Scientist: A phenylalanine on a bed of strands marks this site on acetyl-CoA carboxylase from Lactobacillaceae. Facing it is an 85-residue helical minibinder.

Target: MNNDLKLITTRLDAGFKRQDQVRYQVVIANDPYDQTYNFFLNYQHRNRRLKSHPLHSVRNYSLTYLERLIQGLRAHTQLSFEFVGFTGQRWPTSQRRIQSRRLNDE

Starting binder: SALARLARLISDKAINAKGHPVKNQKLILKYLIIESGRVFKEVGKLTDAVKASLKEFHRQTDEAKNSKEVAEVFSKLEQLVIDNI

The predicted pose of the binder on its target:
């Protein structure tokens, strides 16, 4: 059992309840200053501002570790994922480019 | 523009952050600093001066002692973005 995955899933489930008219997304920010991967639950009620709730900071700063963690998280939730600060990087095992949404693409 | 939308995002998140403990306000601000770097790079304005400012704002976020000091860094980040629109 992975402690980082446990914390993220527990806090995600606590934040994701009774969710009429709410859009949810998981955001993973690459923080090179702290050398952490920071996880957030972003949510937006209809007609309200987008809100961010921090879930967990992963201090194991390995992209191989993160890839494994994300696979576990994808098995837990159907929410969409956004990756911030990973420009030009690829997942080590799958070799797929890490995709992130641009603000101008809305 | 992308920078105009980023400035609005920073303003919205500054309001959102006030509902959280200081530790969580810092995490939200750090996220915005990282997102700002991405947007500045995307629009071709991630100069050495902008990089240095973003690094300094991250350091100031770490050192902030209370919500007022965190809000000051939010304002500095927003102003940097506005100044480059």
């Amino acid at each position: 059992m992975n402690n980082d995955l446990k914390l993220i899933t527990t806090r995600l489930d606590a934040g994701f309840k009774r969710q009429d008219q709410v859009r949810y997304q998981v955001v993973i920010a690459n923080d090179p200053y702290d050398q952490t991967y920071n996880f957030f639950l972003n949510y937006q009620h209809r007609n309200r501002r987008l809100k961010s709730h921090p879930l967990h900071s992963v201090r194991n700063y390995s992209l191989t570790y993160l890839e494994r963690l994300i696979q576990g998280l994808r098995a837990h939730t159907q929410l969409s994922f956004e990756f911030v600060g990973f420009t030009g990087q690829r997942w080590p095992t799958s070799q797929r480019r890490i995709q992130s949404r641009r603000l101008n693409d809305e | 523009s992308a920078l105009a939308r980023l400035a609005r995002l920073i303003s919205d998140k500054a309001i959102n952050a006030k509902g959280h403990p200081v530790k969580n306000q810092k995490l939200i601000l750090k996220y915005l600093i990282i997102e700002s770097g991405r947007v500045f790079k995307e629009v071709g304005k991630l100069t050495d001066a902008v990089k240095a400012s973003l690094k300094e704002f991250h350091r100031q976020t770490d050192e902030a002692k209370n919500s007022k000091e965190v809000a000051e860094v939010f304002s500095k980040l927003e102003q940097l973005v506005i100044d480059n629109i």

Colleague: All structures and outcomes here are computed, not measured. Each trial is compared with the reference, the best design so far.

Scientist: Binder I28 rests on target P54, and binder K55 on target Y33. Quick check on I28W/K55L: gain, loss, or wash?

Colleague: A large predicted loss. The binder has no reliable placement. Tryptophan may crowd the proline, but the two mutations aren't separated.

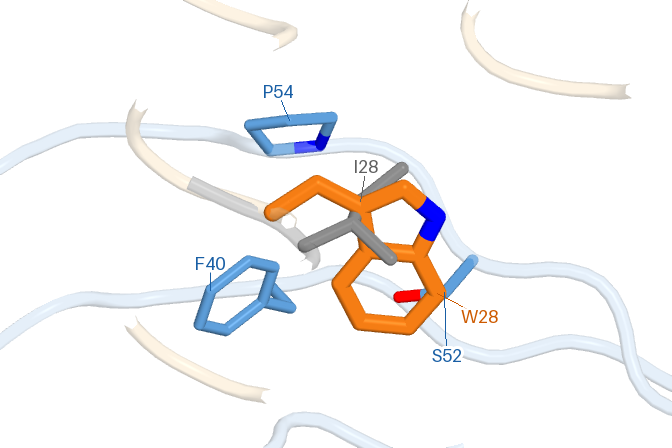
I28W near target F40, S52 and P54, with the old side chain gray, the new orange and target residues blue. Dashes in these pictures mark polar contacts in a single prediction; some don't hold up in repeat predictions, and the text doesn't count them.

Scientist: How does L6R/I15E/N16L affect recognition? L6 contacts target L103, I15 grazes target R49, and N16 meets target K51 and hydrogen-bonds to the S52 backbone.

Colleague: Predicted recognition suffers badly. The pose becomes uncertain, perhaps because leucine cannot make that hydrogen bond and arginine charges a nonpolar contact.

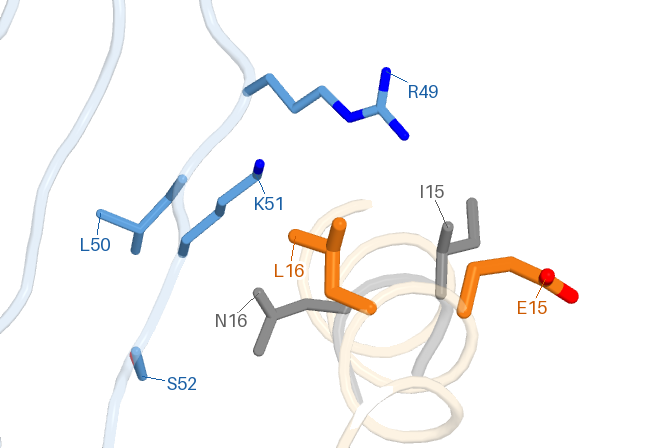
N16L and I15E near target R49, K51 and S52.

Scientist: A2 has no steady partner, L27 lies against target F40 and P54, and R38 meets target R102 and the R101 backbone. Would A2L/L27T/R38D help or hurt?

Colleague: Neither, really, in the model. L2 reaches target L103, T27 keeps both partners, and D38 hydrogen-bonds to target G85 and T87. Contacts lost at target S52 and H53 may offset the additions.

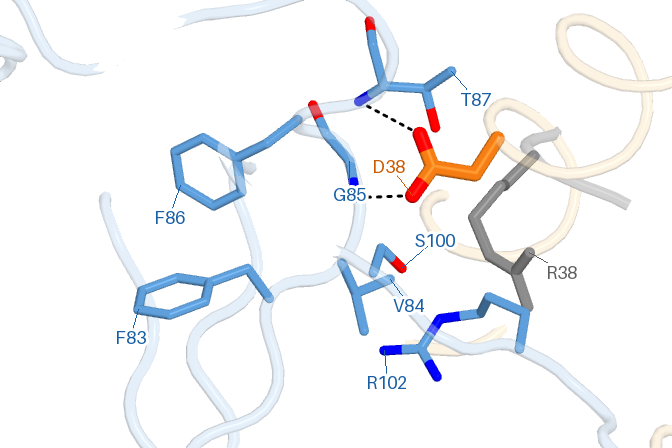
R38D near target G85, T87 and R102.

Scientist: E35 sits on target V84, and D62 near target D34. Does E35K/D62S make the association more or less stable?

Colleague: Far more stable, by prediction, and this becomes the reference. K35 keeps V84 and forms a salt bridge with target E82, as does binder R38. S62 removes a negative charge beside D34. Both mutations plausibly suit this acidic surface, though neither is tested alone.

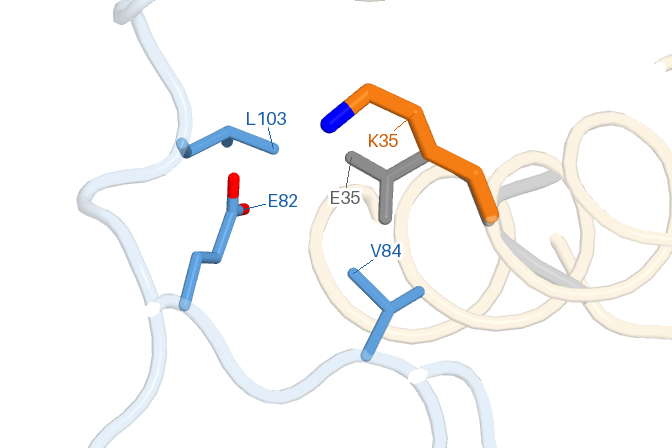
E35K near target E82, V84 and L103.

Scientist: A2 now touches target L103, while K55 still meets target Y33. A2W/K55W: gain, loss, or wash?

Colleague: A predicted loss. Both tryptophans keep those partners, and W2 adds target N104, so the contacts don't explain it.

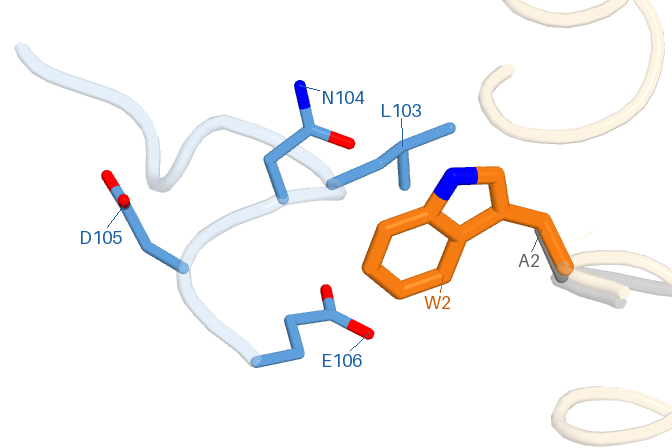
A2W near target L103 and N104.

Scientist: K30 pairs with target D34, and Y31 covers target V27 and F40. What does K30R/Y31F do to recognition?

Colleague: Modelled recognition suffers greatly, and no dependable pose emerges. These mutations look conservative, but the tyrosine hydroxyl or lysine's particular shape may matter.

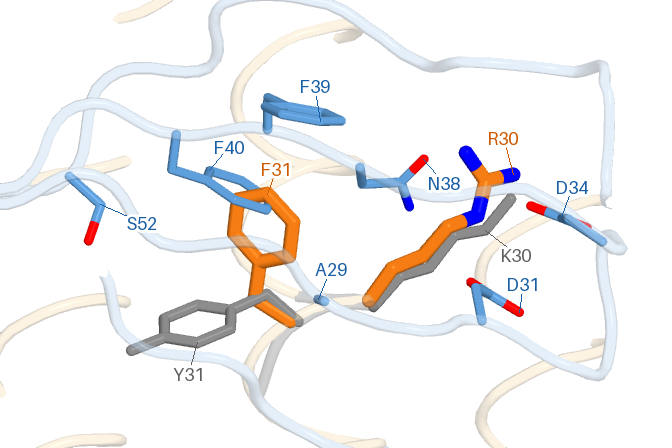
Y31F and K30R, overlaid on the earlier design's pose, near target D34 and F40.

Scientist: N24 touches target P54, R38 pairs with target E82, and H58 hydrogen-bonds to target D31 while leaning on Y33. Would N24T/R38V/H58F help or hurt?

Colleague: Hurt, severely, the prediction says. The binder's position is unresolved. Giving up a salt bridge and a hydrogen bond together is a plausible cause.

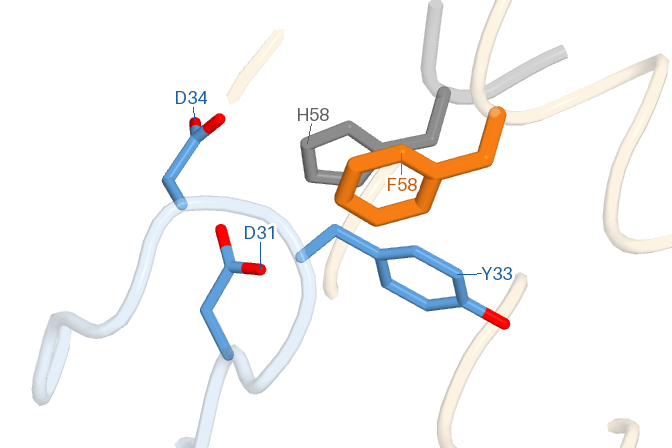
H58F near target D31, Y33 and D34.

Scientist: L27 covers target F40 and P54, and K35 engages target E82 and V84. Does L27G/K35T change the association's stability?

Colleague: It is predicted to be far less stable. G27 only brushes F40, and T35 trades its partners for target L103. Binder N16 and H20 lose contacts too. Lost packing and charge pairing could both contribute.

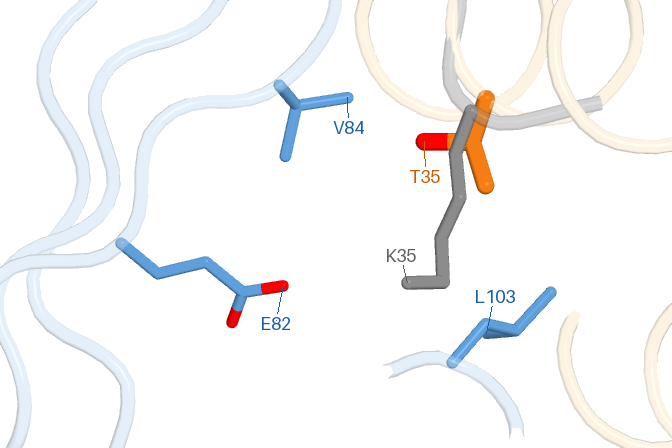
K35T near target E82, V84 and L103.

Scientist: I15 now lacks a steady partner, R38 pairs with target E82, and K41 grazes target T87. I15E/R38D/K41G: gain, loss, or wash?

Colleague: A predicted gain, and all three enter the reference. D38 hydrogen-bonds to target T87 and the G85 backbone, E15 skims target R49, and G41 makes no lasting contact. Binder Y31 gains a hydrogen bond to target N42. Aspartate may suit that loop's hydrogen-bond donors, but R38D also appears in the earlier wash, so its companions may matter.

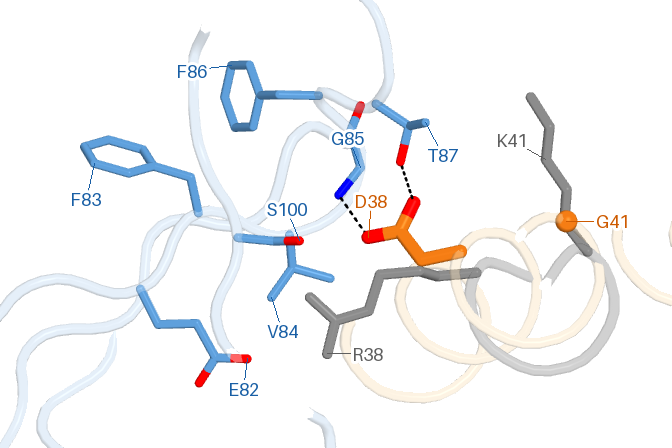
R38D and K41G near target E82, G85 and T87.

Scientist: Help me understand recognition with K30I/D38S. K30 pairs with target D34, and D38 holds target G85 and T87.

Colleague: Predicted recognition falls sharply, with no trustworthy pose. Isoleucine cannot form the salt bridge, and serine may be too short to span the loop's donors.

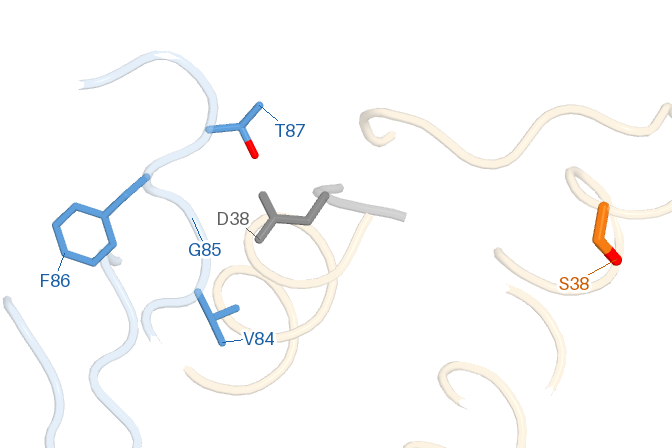
D38S, overlaid on the earlier design's pose, near target G85 and T87.

Scientist: K35 meets target E82, V84 and L103, and K55 rests on target Y33. Would K35R/K55M help or hurt?

Colleague: Neither, as modelled. Both replacements keep those partners. That suggests either positive side chain serves at 35, while 55 contributes mainly through its flexible carbon chain.

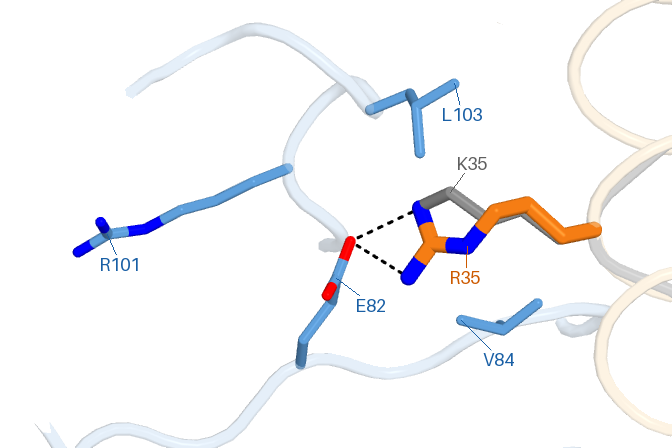
K35R near target E82, V84 and L103.

Scientist: L9 has no regular partner, H20 hydrogen-bonds to target S52's backbone and touches H53, and L27 covers target F40 and P54. Is the association more or less stable with L9K/H20Q/L27F?

Colleague: Less stable, by prediction. K9 grazes target L50, and Q20 only skims S52 and P54. F27 adds target N38 and S57, yet binder Y31 loses its bond to target N42. Extra packing apparently fails to repay the lost hydrogen bonds.

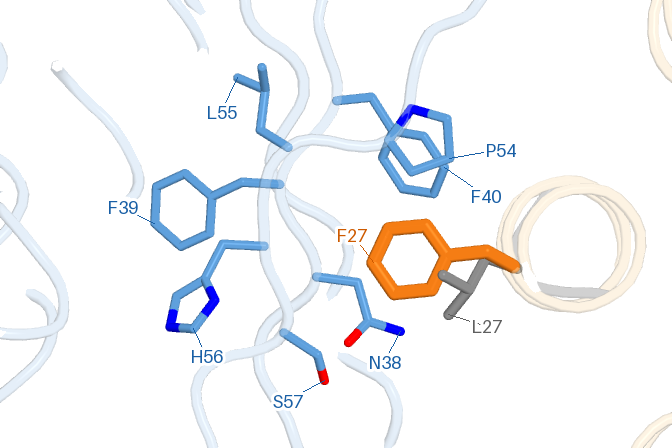
L27F near target N38, F40, P54 and S57.

Scientist: R5 touches target L103, D12 forms a salt bridge with target R49, and N24 meets target P54. R5E/D12Y/N24F: gain, loss, or wash?

Colleague: A heavy computed loss, leaving the pose unsettled. The missing salt bridge, reversed charge at 5 and bulk beside P54 are all suspects.

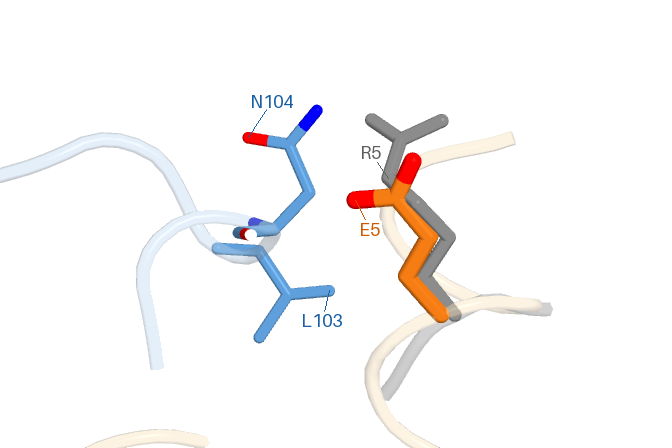
R5E, overlaid on the earlier design's pose, near target L103 and N104.

Scientist: N16 and H20 both hydrogen-bond to target S52's backbone, while L9 remains unengaged. How does recognition fare with L9E/N16H/H20Q?

Colleague: It looks essentially the same in the prediction. E9 touches target L50, H16 hydrogen-bonds to target Y43, and Q20 to target S52 and H53, though binder K13 loses its S52 bond. This edge seems to accept alternative polar partners.

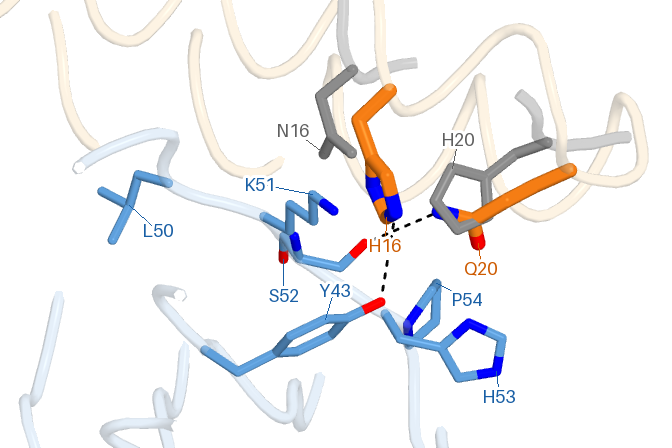
N16H and H20Q near target Y43, S52 and H53.

Scientist: K13 lies along target L50 and hydrogen-bonds to S52, with L9 again free. Would L9E/K13R help or hurt?

Colleague: Neither, the model suggests. R13 keeps both interactions and E9 finds no steady partner. Binder N16 loses its backbone bond and binder K35 its salt bridge, so the contacts don't fully explain the tie.

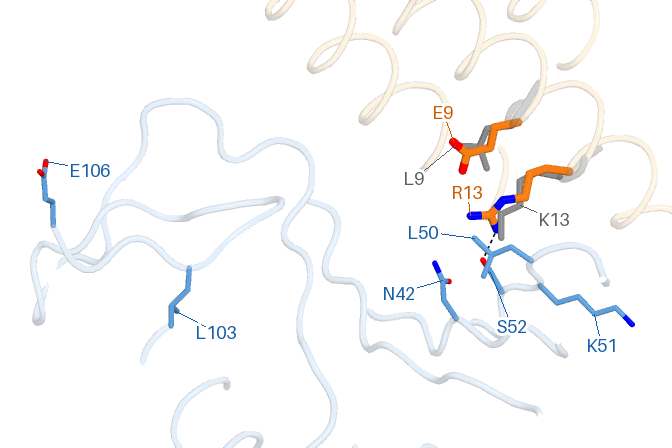
K13R and L9E near target L50 and S52.

Scientist: Y31 covers target V27, A29, F40 and V84 and bonds to N42. D38 holds target G85 and T87, and H58 target D31 and Y33. What happens to the association with Y31D/D38V/H58K?

Colleague: Its predicted stability drops steeply, and no convincing arrangement remains. Aspartate probably fits that nonpolar patch poorly, and valine's side chain cannot hydrogen-bond to the loop. The share due to H58K is unclear.

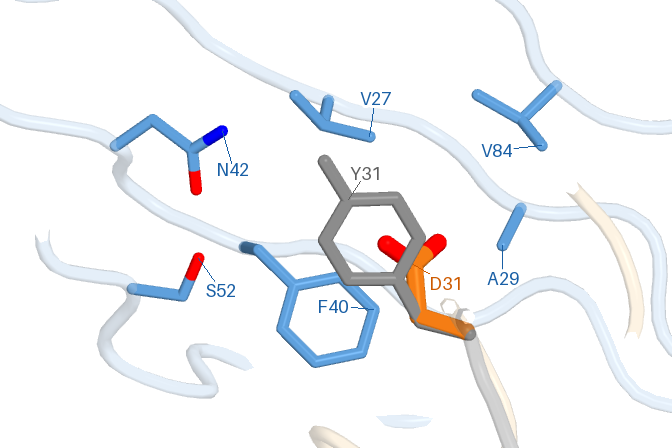
Y31D, overlaid on the earlier design's pose, near target V27, A29, F40 and N42.

Scientist: K35 pairs with target E82, and H58 hydrogen-bonds to target D31. K35Y/H58E: gain, loss, or wash?

Colleague: A large predicted loss. Y35 contacts target V84, R101 and L103 but has no salt bridge. E58 still touches target Y33 but brings negative charge beside target D31 and D34, which likely repel it.

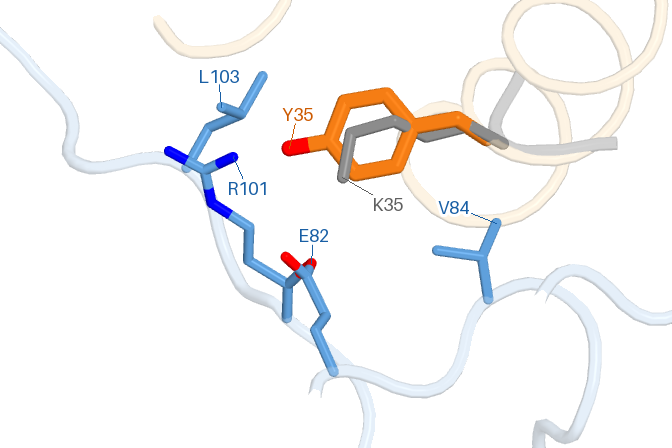
K35Y near target E82, V84, R101 and L103.

Scientist: Which design ranks highest overall?

Colleague: The one carrying I15E/E35K/R38D/K41G/D62S. It is predicted to be far better than the start, with a confidently modelled interface.

Its sequence: SALARLARLISDKAENAKGHPVKNQKLILKYLIIKSGDVFGEVGKLTDAVKASLKEFHRQTSEAKNSKEVAEVFSKLEQLVIDNI

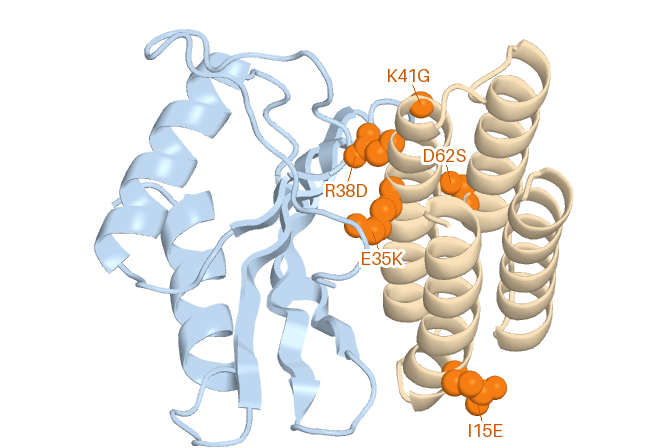
The final complex, with the target pale blue, the binder pale orange and side chains differing from the start as orange spheres.

Scientist: What does this target want from a binder?

Colleague: The predictions favor a packed centre with polar partners around it, although the grouped mutations leave individual roles inferred. On the binder's second helix, L27, I28 and Y31 cover the patch around target F40 and P54, with the tyrosine also bonding to target N42.

Around that centre, they favor lysine at 30 for target D34, lysine or arginine at 35 for target E82, and aspartate at 38 for the target's G85–T87 loop. Binder H58 suits target D31, a neutral residue at 62 suits target D34, and binder D12 complements target R49. Positions 13, 16 and 20 call for hydrogen-bonding side chains near target S52.

They disfavor acids facing the target's acids, stripping the side chain from 27, charge at 31, and bulky aromatics that add contact while polar bonds are lost.